The target is a virion structural protein. The site considered here combines helical, strand and loop residues, and the binder is a 79-residue helical minibinder.

Target sequence: MPVAIPYGNSYYYTDEFKTIIRSCKEILLSQAAFSAFADDSIKFAYKYNFHKFLRNLGGDNPTIPEELIWVTSFINNMENPNADFTKIPGLFTVTKEQVDSVIQVTRVRRE

Starting binder sequence: SLRALRRRIAKLPPAAAQIMEAFQKKYGGKMSKEFKEFEKSVQGANAKEFADKVIAVLEKAMEKGIDIKEFEKALDKLQ

This is the structural model for those sequences.
């Protein structure tokens, strides 16, 4: 019997979601895209506030919703939001669609 | 071997990216064209593509007599 998989805001806060994501670092990195930081001045404007920096990537069209920012931090080894990220040349970024796809495939295999 | 190193880079590409920045700063005078091409080539790359481009730069470094074991040892320290 197929199980309806909840998506969106409430599921992203479940322990199941977090457990799956933490087991899928290599898969997420295999799908991620490297984005080099072209302008060091923007990095210094957000120094010590990495999550605010990620929220402002993409301007009017953010690539990942706020509730999933931690996923991008996790796959780039930047889980301390106060870490000094100005020394890294760029980030491997994922989209909401890529995260949802990994979850869907992983949950199906378990069921 | 370069094949084994490629696999390591593809599994942990953020660490390799950090090391490439340091490598570029140290050897940029000798390899400025190669690093410029690298920067262009890695935009939008996934982990496997990124690893391939890093290996290509390391091969050019070996042609110029640069010891790539320095890169591998740095990767060990960041893991």
């Amino acid at each position: 019997m197929p199980v309806a998989i909840p998506y969106g805001n409430s599921y992203y806060y479940t322990d199941e979601f977090k457990t799956i994501i933490r087991s899928c670092k290599e898969i997420l990195l295999s799908q991620a895209a490297f984005s080099a930081f072209a302008d060091d001045s923007i990095k210094f404007a957000y120094k010590y506030n990495f999550h605010k920096f990620l929220r402002n990537l993409g301007g009017d069209n953010p690539t990942i919703p706020e509730e999933l920012i931690w996923v991008t931090s996790f796959i780039n080894n930047m889980e301390n939001p106060n870490a000094d990220f100005t020394k890294i040349p760029g980030l491997f970024t994922v989209t909401k669609e890529q995260v949802d796809s990994v979850i869907q495939v992983t949950r199906v295999r378990r069921e | 071997s370069l094949r084994a190193l490629r696999r390591r880079i593809a599994k942990l590409p953020p660490a390799a990216a950090q090391i490439m920045e340091a490598f570029q700063k140290k050897y940029g005078g000798k390899m400025s064209k190669e690093f410029k091409e690298f920067e262009k080539s890695v935009q939008g790359a996934n982990a496997k593509e990124f690893a391939d481009k890093v290996i290509a730069v390391l091969e050019k470094a070996m042609e110029k007599g640069i010891d790539i074991k320095e890169f591998e040892k740095a990767l060990d320290k960041l893991q």

The binding effects described here come from predicted structures, and neither structures nor outcomes have been measured. Each mutant is built on the best design so far, called the working design, and compared with it. All edits are to the binder.

## Mutant 1: G44->Y

The predicted outcome of G44->Y for engagement of the target is a loss. Binder G44 lies in the loop before helix 4 and makes a backbone hydrogen bond with target strand residue F34. Tyrosine keeps that bond and adds no contact. The loop may need glycine's conformational freedom, though the contacts do not show this.

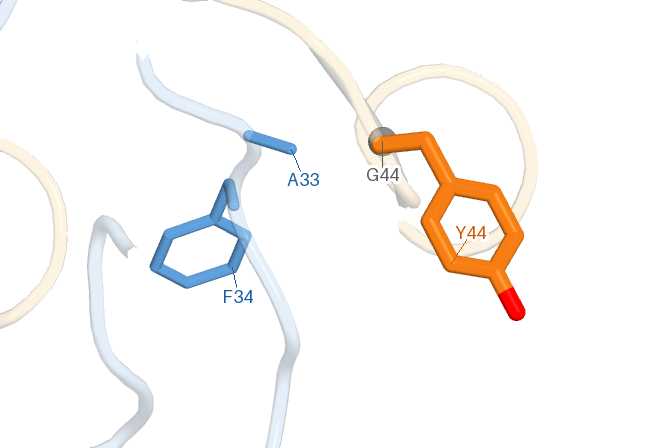
G44->Y near target A33 and F34, with the old side chain in gray, the new one in orange and target residues in blue. In every panel, a dashed line is a polar contact in that particular model; the text follows the consensus of the predictions, so the two can differ.

## Mutant 2: K11->I + A17->V + A47->G

With K11->I + A17->V + A47->G, the complex is predicted to bind less tightly than the working design. Binder I11 in helix 1 still touches target E26 but lacks lysine's complementary charge. Binder V17 in helix 2 keeps alanine's contacts with target F34 and P89. At the start of helix 4, binder G47 gains a backbone hydrogen bond with target L29. Valine and glycine both suit helices less than alanine, a possible cost, but no single edit can be blamed.

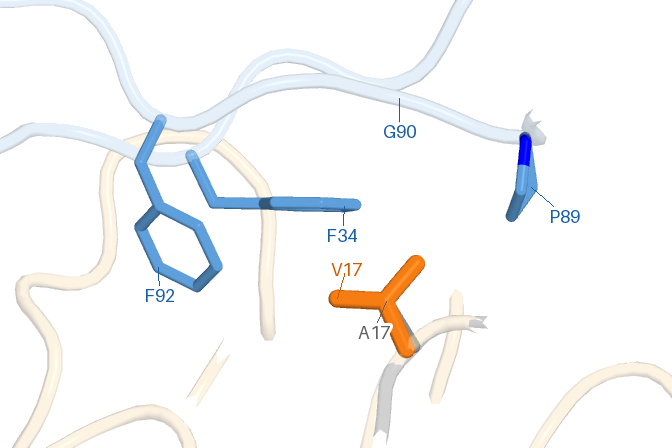
A17->V near target F34, P89 and F92.

## Mutant 3: E21->L + Q43->N + A45->M

E21->L + Q43->N + A45->M is flagged as making little difference to predicted affinity. In helix 2, binder L21 extends glutamate's contact with target P89 to K87 and I88. Binder loop residues N43 and M45 keep the hydrogen bonds to the backbone of target A36 and F34, respectively, and N43 also rests against A36. The extra contact brings no net benefit, so the starting design stays.

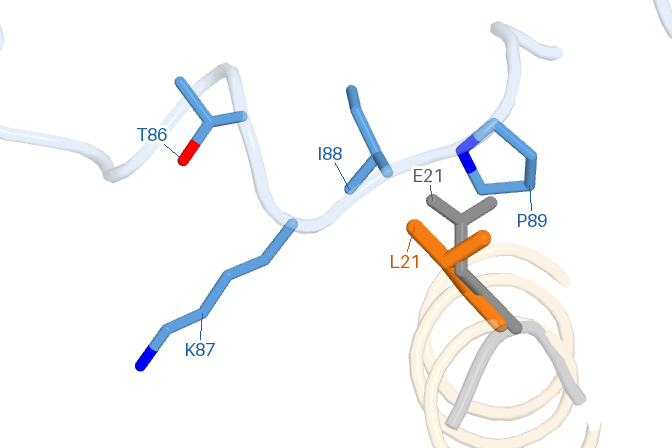
E21->L beside target K87, I88 and P89.

## Mutant 4: P13->D

Applied to the working design, P13->D strongly disfavors predicted binding. Binder P13, early in helix 2, sits against target L29 and F92. With aspartate there, the binder has no reliable placement. The likely reason is the cost of stripping water from a charged group beside these hydrophobic side chains.

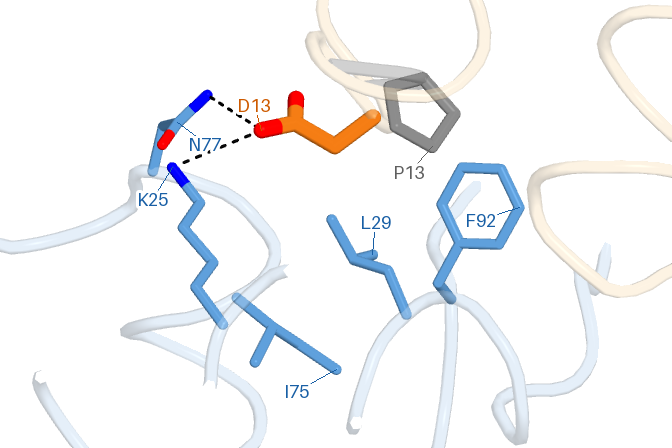
P13->D near target L29, I75 and F92.

## Mutant 5: A47->N

The computed effect of A47->N on binding is favorable. Binder A47 only grazes target L29, S30 and A32, whereas asparagine lies against L29 and forms a backbone hydrogen bond with it. Glycine made that bond in mutant 2, so the added side-chain contact may matter too. N47 enters the working design.

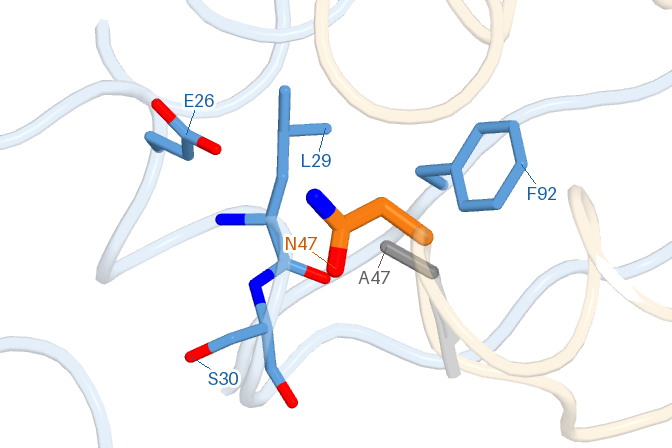
A47->N beside target L29 and S30.

## Mutant 6: P14->G + E21->I

For P14->G + E21->I, the predicted outcome is a large loss. In helix 2, binder P14 contacts target N76 and F92, while binder E21 now only brushes target K87 and P89. The mutant does not dock convincingly. Losing proline's rigid ring is a plausible cause, since a similar hydrophobic residue at 21 was tolerated in mutant 3, but the edits are not separated.

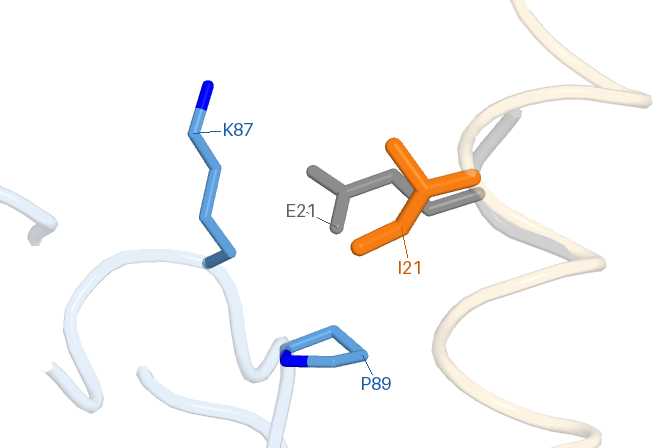
E21->I, overlaid on the earlier design's pose, near target K87 and P89.

## Mutant 7: Q18->H + V42->F + N46->S

The Q18->H + V42->F + N46->S complex is expected to bind far less tightly than the working design. Binder Q18 in helix 2 lightly touches target K87 and P89, and binder V42 in helix 3 rests on target F34. Binder loop residue N46 lies against target S30 and hydrogen-bonds to its backbone. No dependable pose remains after the edits. Phenylalanine may be too bulky, or serine too short to replace asparagine.

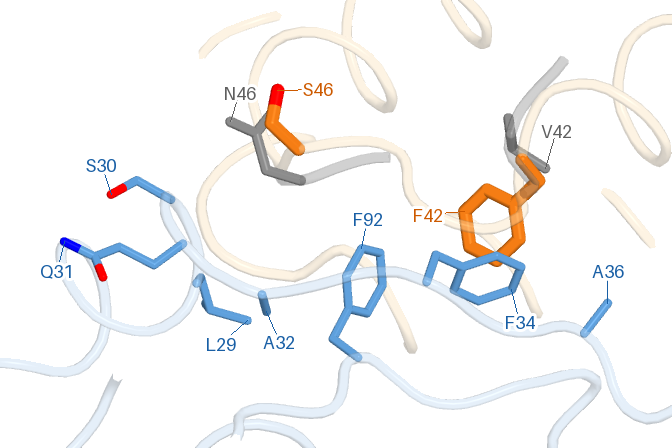
N46->S and V42->F, overlaid on the earlier design's pose, near target S30, F34 and A36.

## Mutant 8: A45->G + N47->L + F50->Y

A45->G + N47->L + F50->Y is flagged for a large predicted affinity loss. Binder A45 and N47 make backbone hydrogen bonds with target F34 and L29, respectively, and binder F50 in helix 4 meets target F34 and F92. The mutant's position on the target is uncertain. Glycine could loosen the loop and leucine could disturb its junction with the helix, but this mutant cannot apportion the cost.

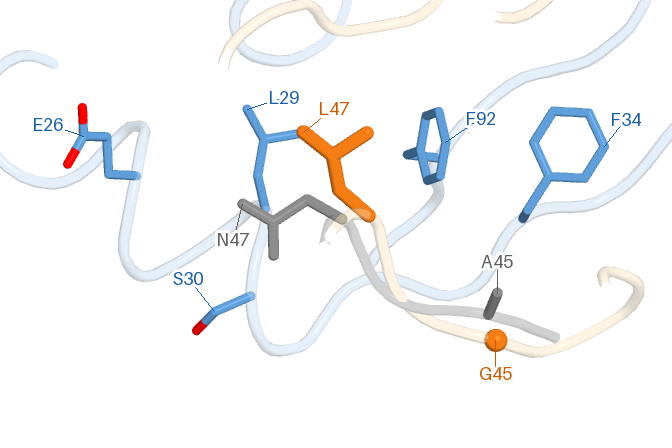
N47->L and A45->G near target L29, S30 and F34.

## Mutant 9: A17->N + Q43->D

On the working design, A17->N + Q43->D weighs heavily against predicted binding. Binder N17 keeps alanine's contacts with target F34 and P89 and adds a hydrogen bond to the backbone of target G90. Binder D43 retains the bond to target A36. However, the pose shifts. Although binder P14 and E21 gain contacts, binder P13 leaves target L29 and binder N46 loses its hold on target S30. The new bond apparently does not repay that rearrangement.

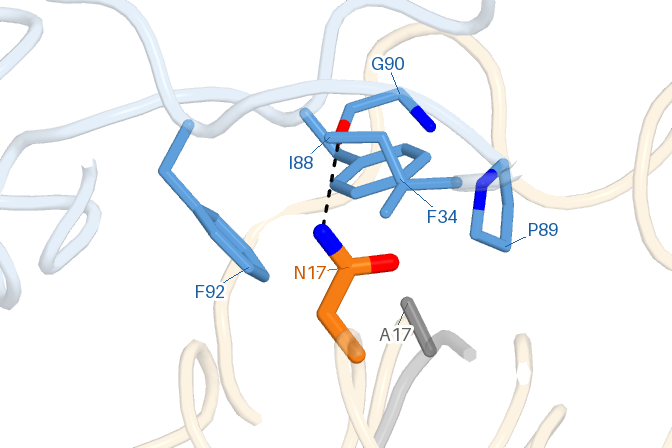
A17->N near target F34, P89 and G90.

## Mutant 10: P13->D + N47->D

The modelled effect of P13->D + N47->D on binding is strongly detrimental. Binder P13 and N47 both contact target L29, and with two carboxylates in their place no credible pose emerges. P13->D did this alone in mutant 4, so little can be learned about aspartate at 47.

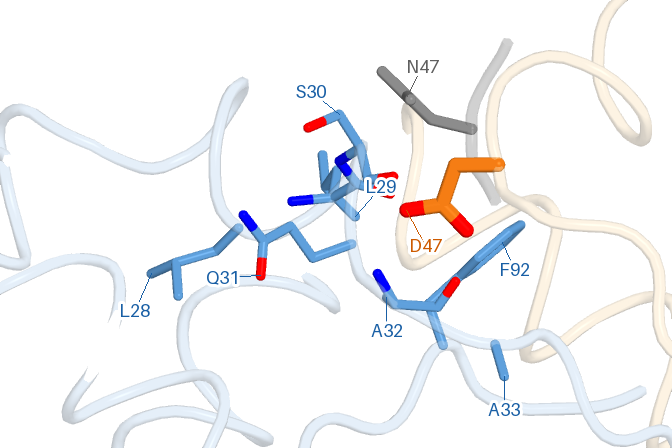
N47->D, overlaid on the earlier design's pose, near target L29, S30 and A32.

## Mutant 11: E21->Y + F50->Y

The predicted outcome of E21->Y + F50->Y is improved engagement. Where glutamate made only glancing contact, binder Y21 lies against target K87 and P89 and hydrogen-bonds to target D40. Tyrosine suits such a spot, offering a ring for packing and a hydroxyl for the carboxylate. Binder Y50 keeps the contacts with target F34 and F92, and binder K11 gains a salt bridge with target E26. The contacts point toward Y21, though neither edit is tested alone. Both are carried forward.

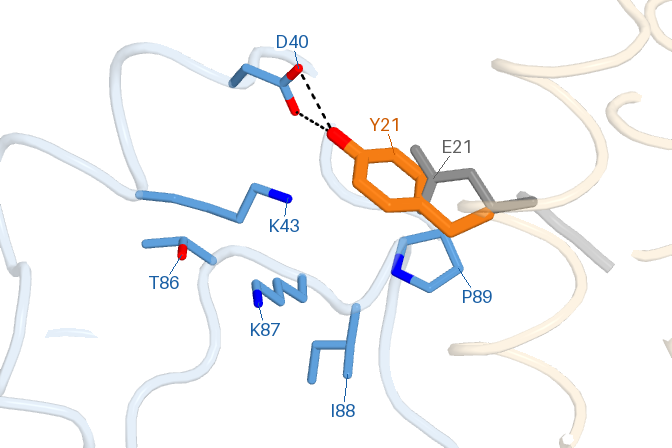
E21->Y near target D40, K87 and P89.

## Mutant 12: P14->Y + A17->R + G44->A

With P14->Y + A17->R + G44->A, the modelled complex binds much less tightly than the working design. Binder P14 touches target N76, binder A17 touches target P89, and binder G44 pairs with the backbone of target F34. The mutant finds no clear docking position. Two large side chains may crowd helix 2 off the surface, and the loop again loses its glycine.

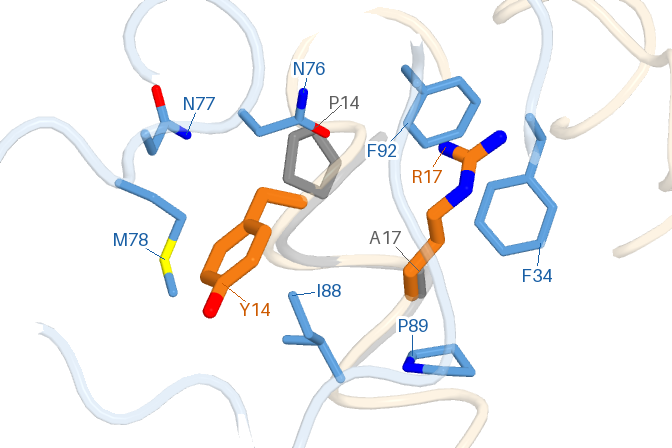
P14->Y and A17->R, overlaid on the earlier design's pose, near target N76, P89 and F92.

## Mutant 13: Y50->D

Y50->D is flagged for a steep drop in predicted affinity. Binder Y50 covers target F34 and F92, and with aspartate the binder cannot be placed reliably. Since phenylalanine and tyrosine both fit here, the patch appears to need a large, mostly nonpolar partner, which a short charged side chain cannot supply.

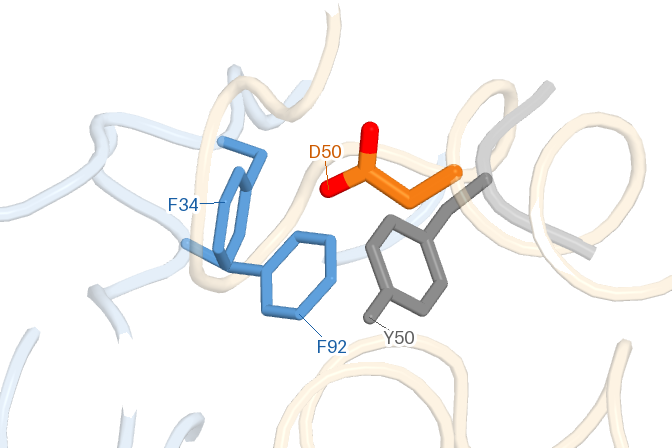
Y50->D, overlaid on the earlier design's pose, beside target F34 and F92.

## Mutant 14: P14->H + A17->L

Added to the working design, P14->H + A17->L disfavors predicted binding. Binder H14 keeps the contact with target N76 and adds a hydrogen bond to N77. Binder L17 reaches beyond target P89 to F34, I88 and F92. These richer contacts do not explain the loss, though strain from the extra bulk is possible.

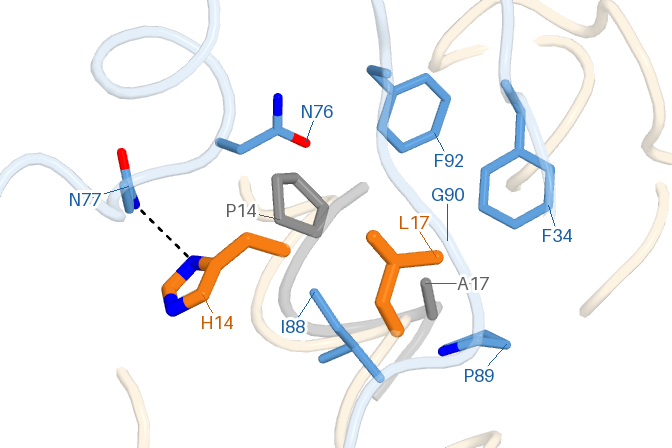
A17->L and P14->H near target F34, N77, P89 and F92.

## Mutant 15: P13->A + Q24->K + K64->Y

The expected effect of P13->A + Q24->K + K64->Y on binding is favorable. Binder A13 keeps proline's contact with target F92 but gives up L29, and the salt bridge from binder K11 to target E26 disappears. Binder positions 24 in helix 2 and 64 in helix 4 make no consistent target contact before or after. The contacts leave the gain unexplained, and it may arise within the binder's fold. All three edits join the working design.

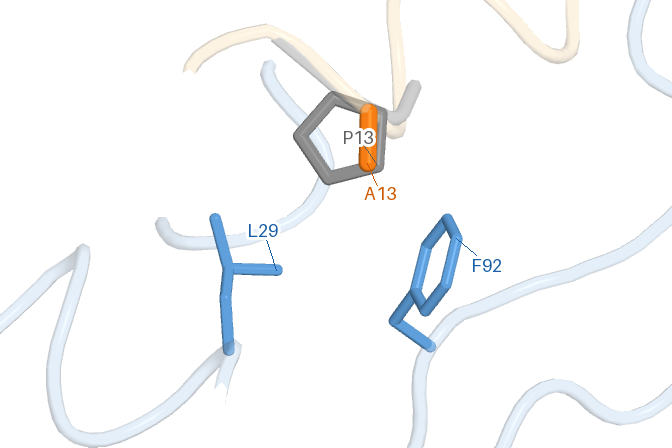
P13->A beside target L29 and F92.

## Mutant 16: K11->V + V42->D + N46->L

For K11->V + V42->D + N46->L, the computed outcome is a large loss. Binder K11 now only skims target E26 and L29, while binder V42 rests on target F34 and binder N46 hydrogen-bonds to target S30. No trustworthy pose survives. Plausibly, aspartate sets a charge against an aromatic ring and leucine removes a useful polar group.

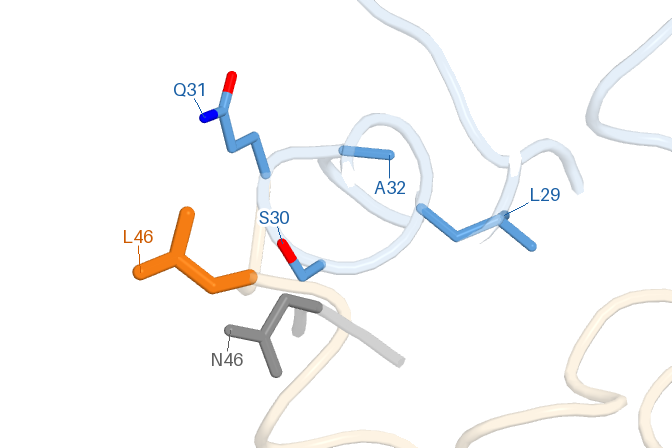
N46->L near target L29, S30 and A32.

## The final design and what the target favors

The best design overall is mutant 15, which is predicted to bind far better than the start, with a confidently modelled interface. It carries P13->A + E21->Y + Q24->K + A47->N + F50->Y + K64->Y.

Final binder sequence: SLRALRRRIAKLAPAAAQIMYAFKKKYGGKMSKEFKEFEKSVQGANNKEYADKVIAVLEKAMEYGIDIKEFEKALDKLQ

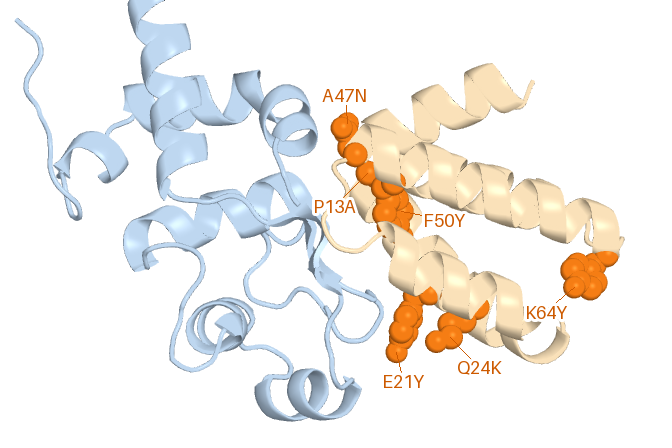
The final complex, with the target in pale blue, the binder in pale orange and side chains changed from the start as orange spheres.

The predictions favor nonpolar cover for target L29, F34 and F92. The binder supplies it with an aromatic ring at 50, valine at 42, proline at 14 and a small nonpolar residue at 13. Aspartate at 13 or 50 is the clearest thing to avoid, since each alone leaves no reliable pose.

They also favor hydrogen bonds from binder residues 43 to 47 to the backbone of target A36, F34, S30 and L29. Single edits support glycine at 44 and asparagine at 47. Evidence for asparagine at 46 comes only from combined edits, as does the case for tyrosine at 21, which spans target K87 to P89 and reaches D40.

Finally, the predictions favor keeping binder P14 and A17 compact. Every mutant that replaces either fares worse, always alongside other edits and sometimes despite gaining contacts.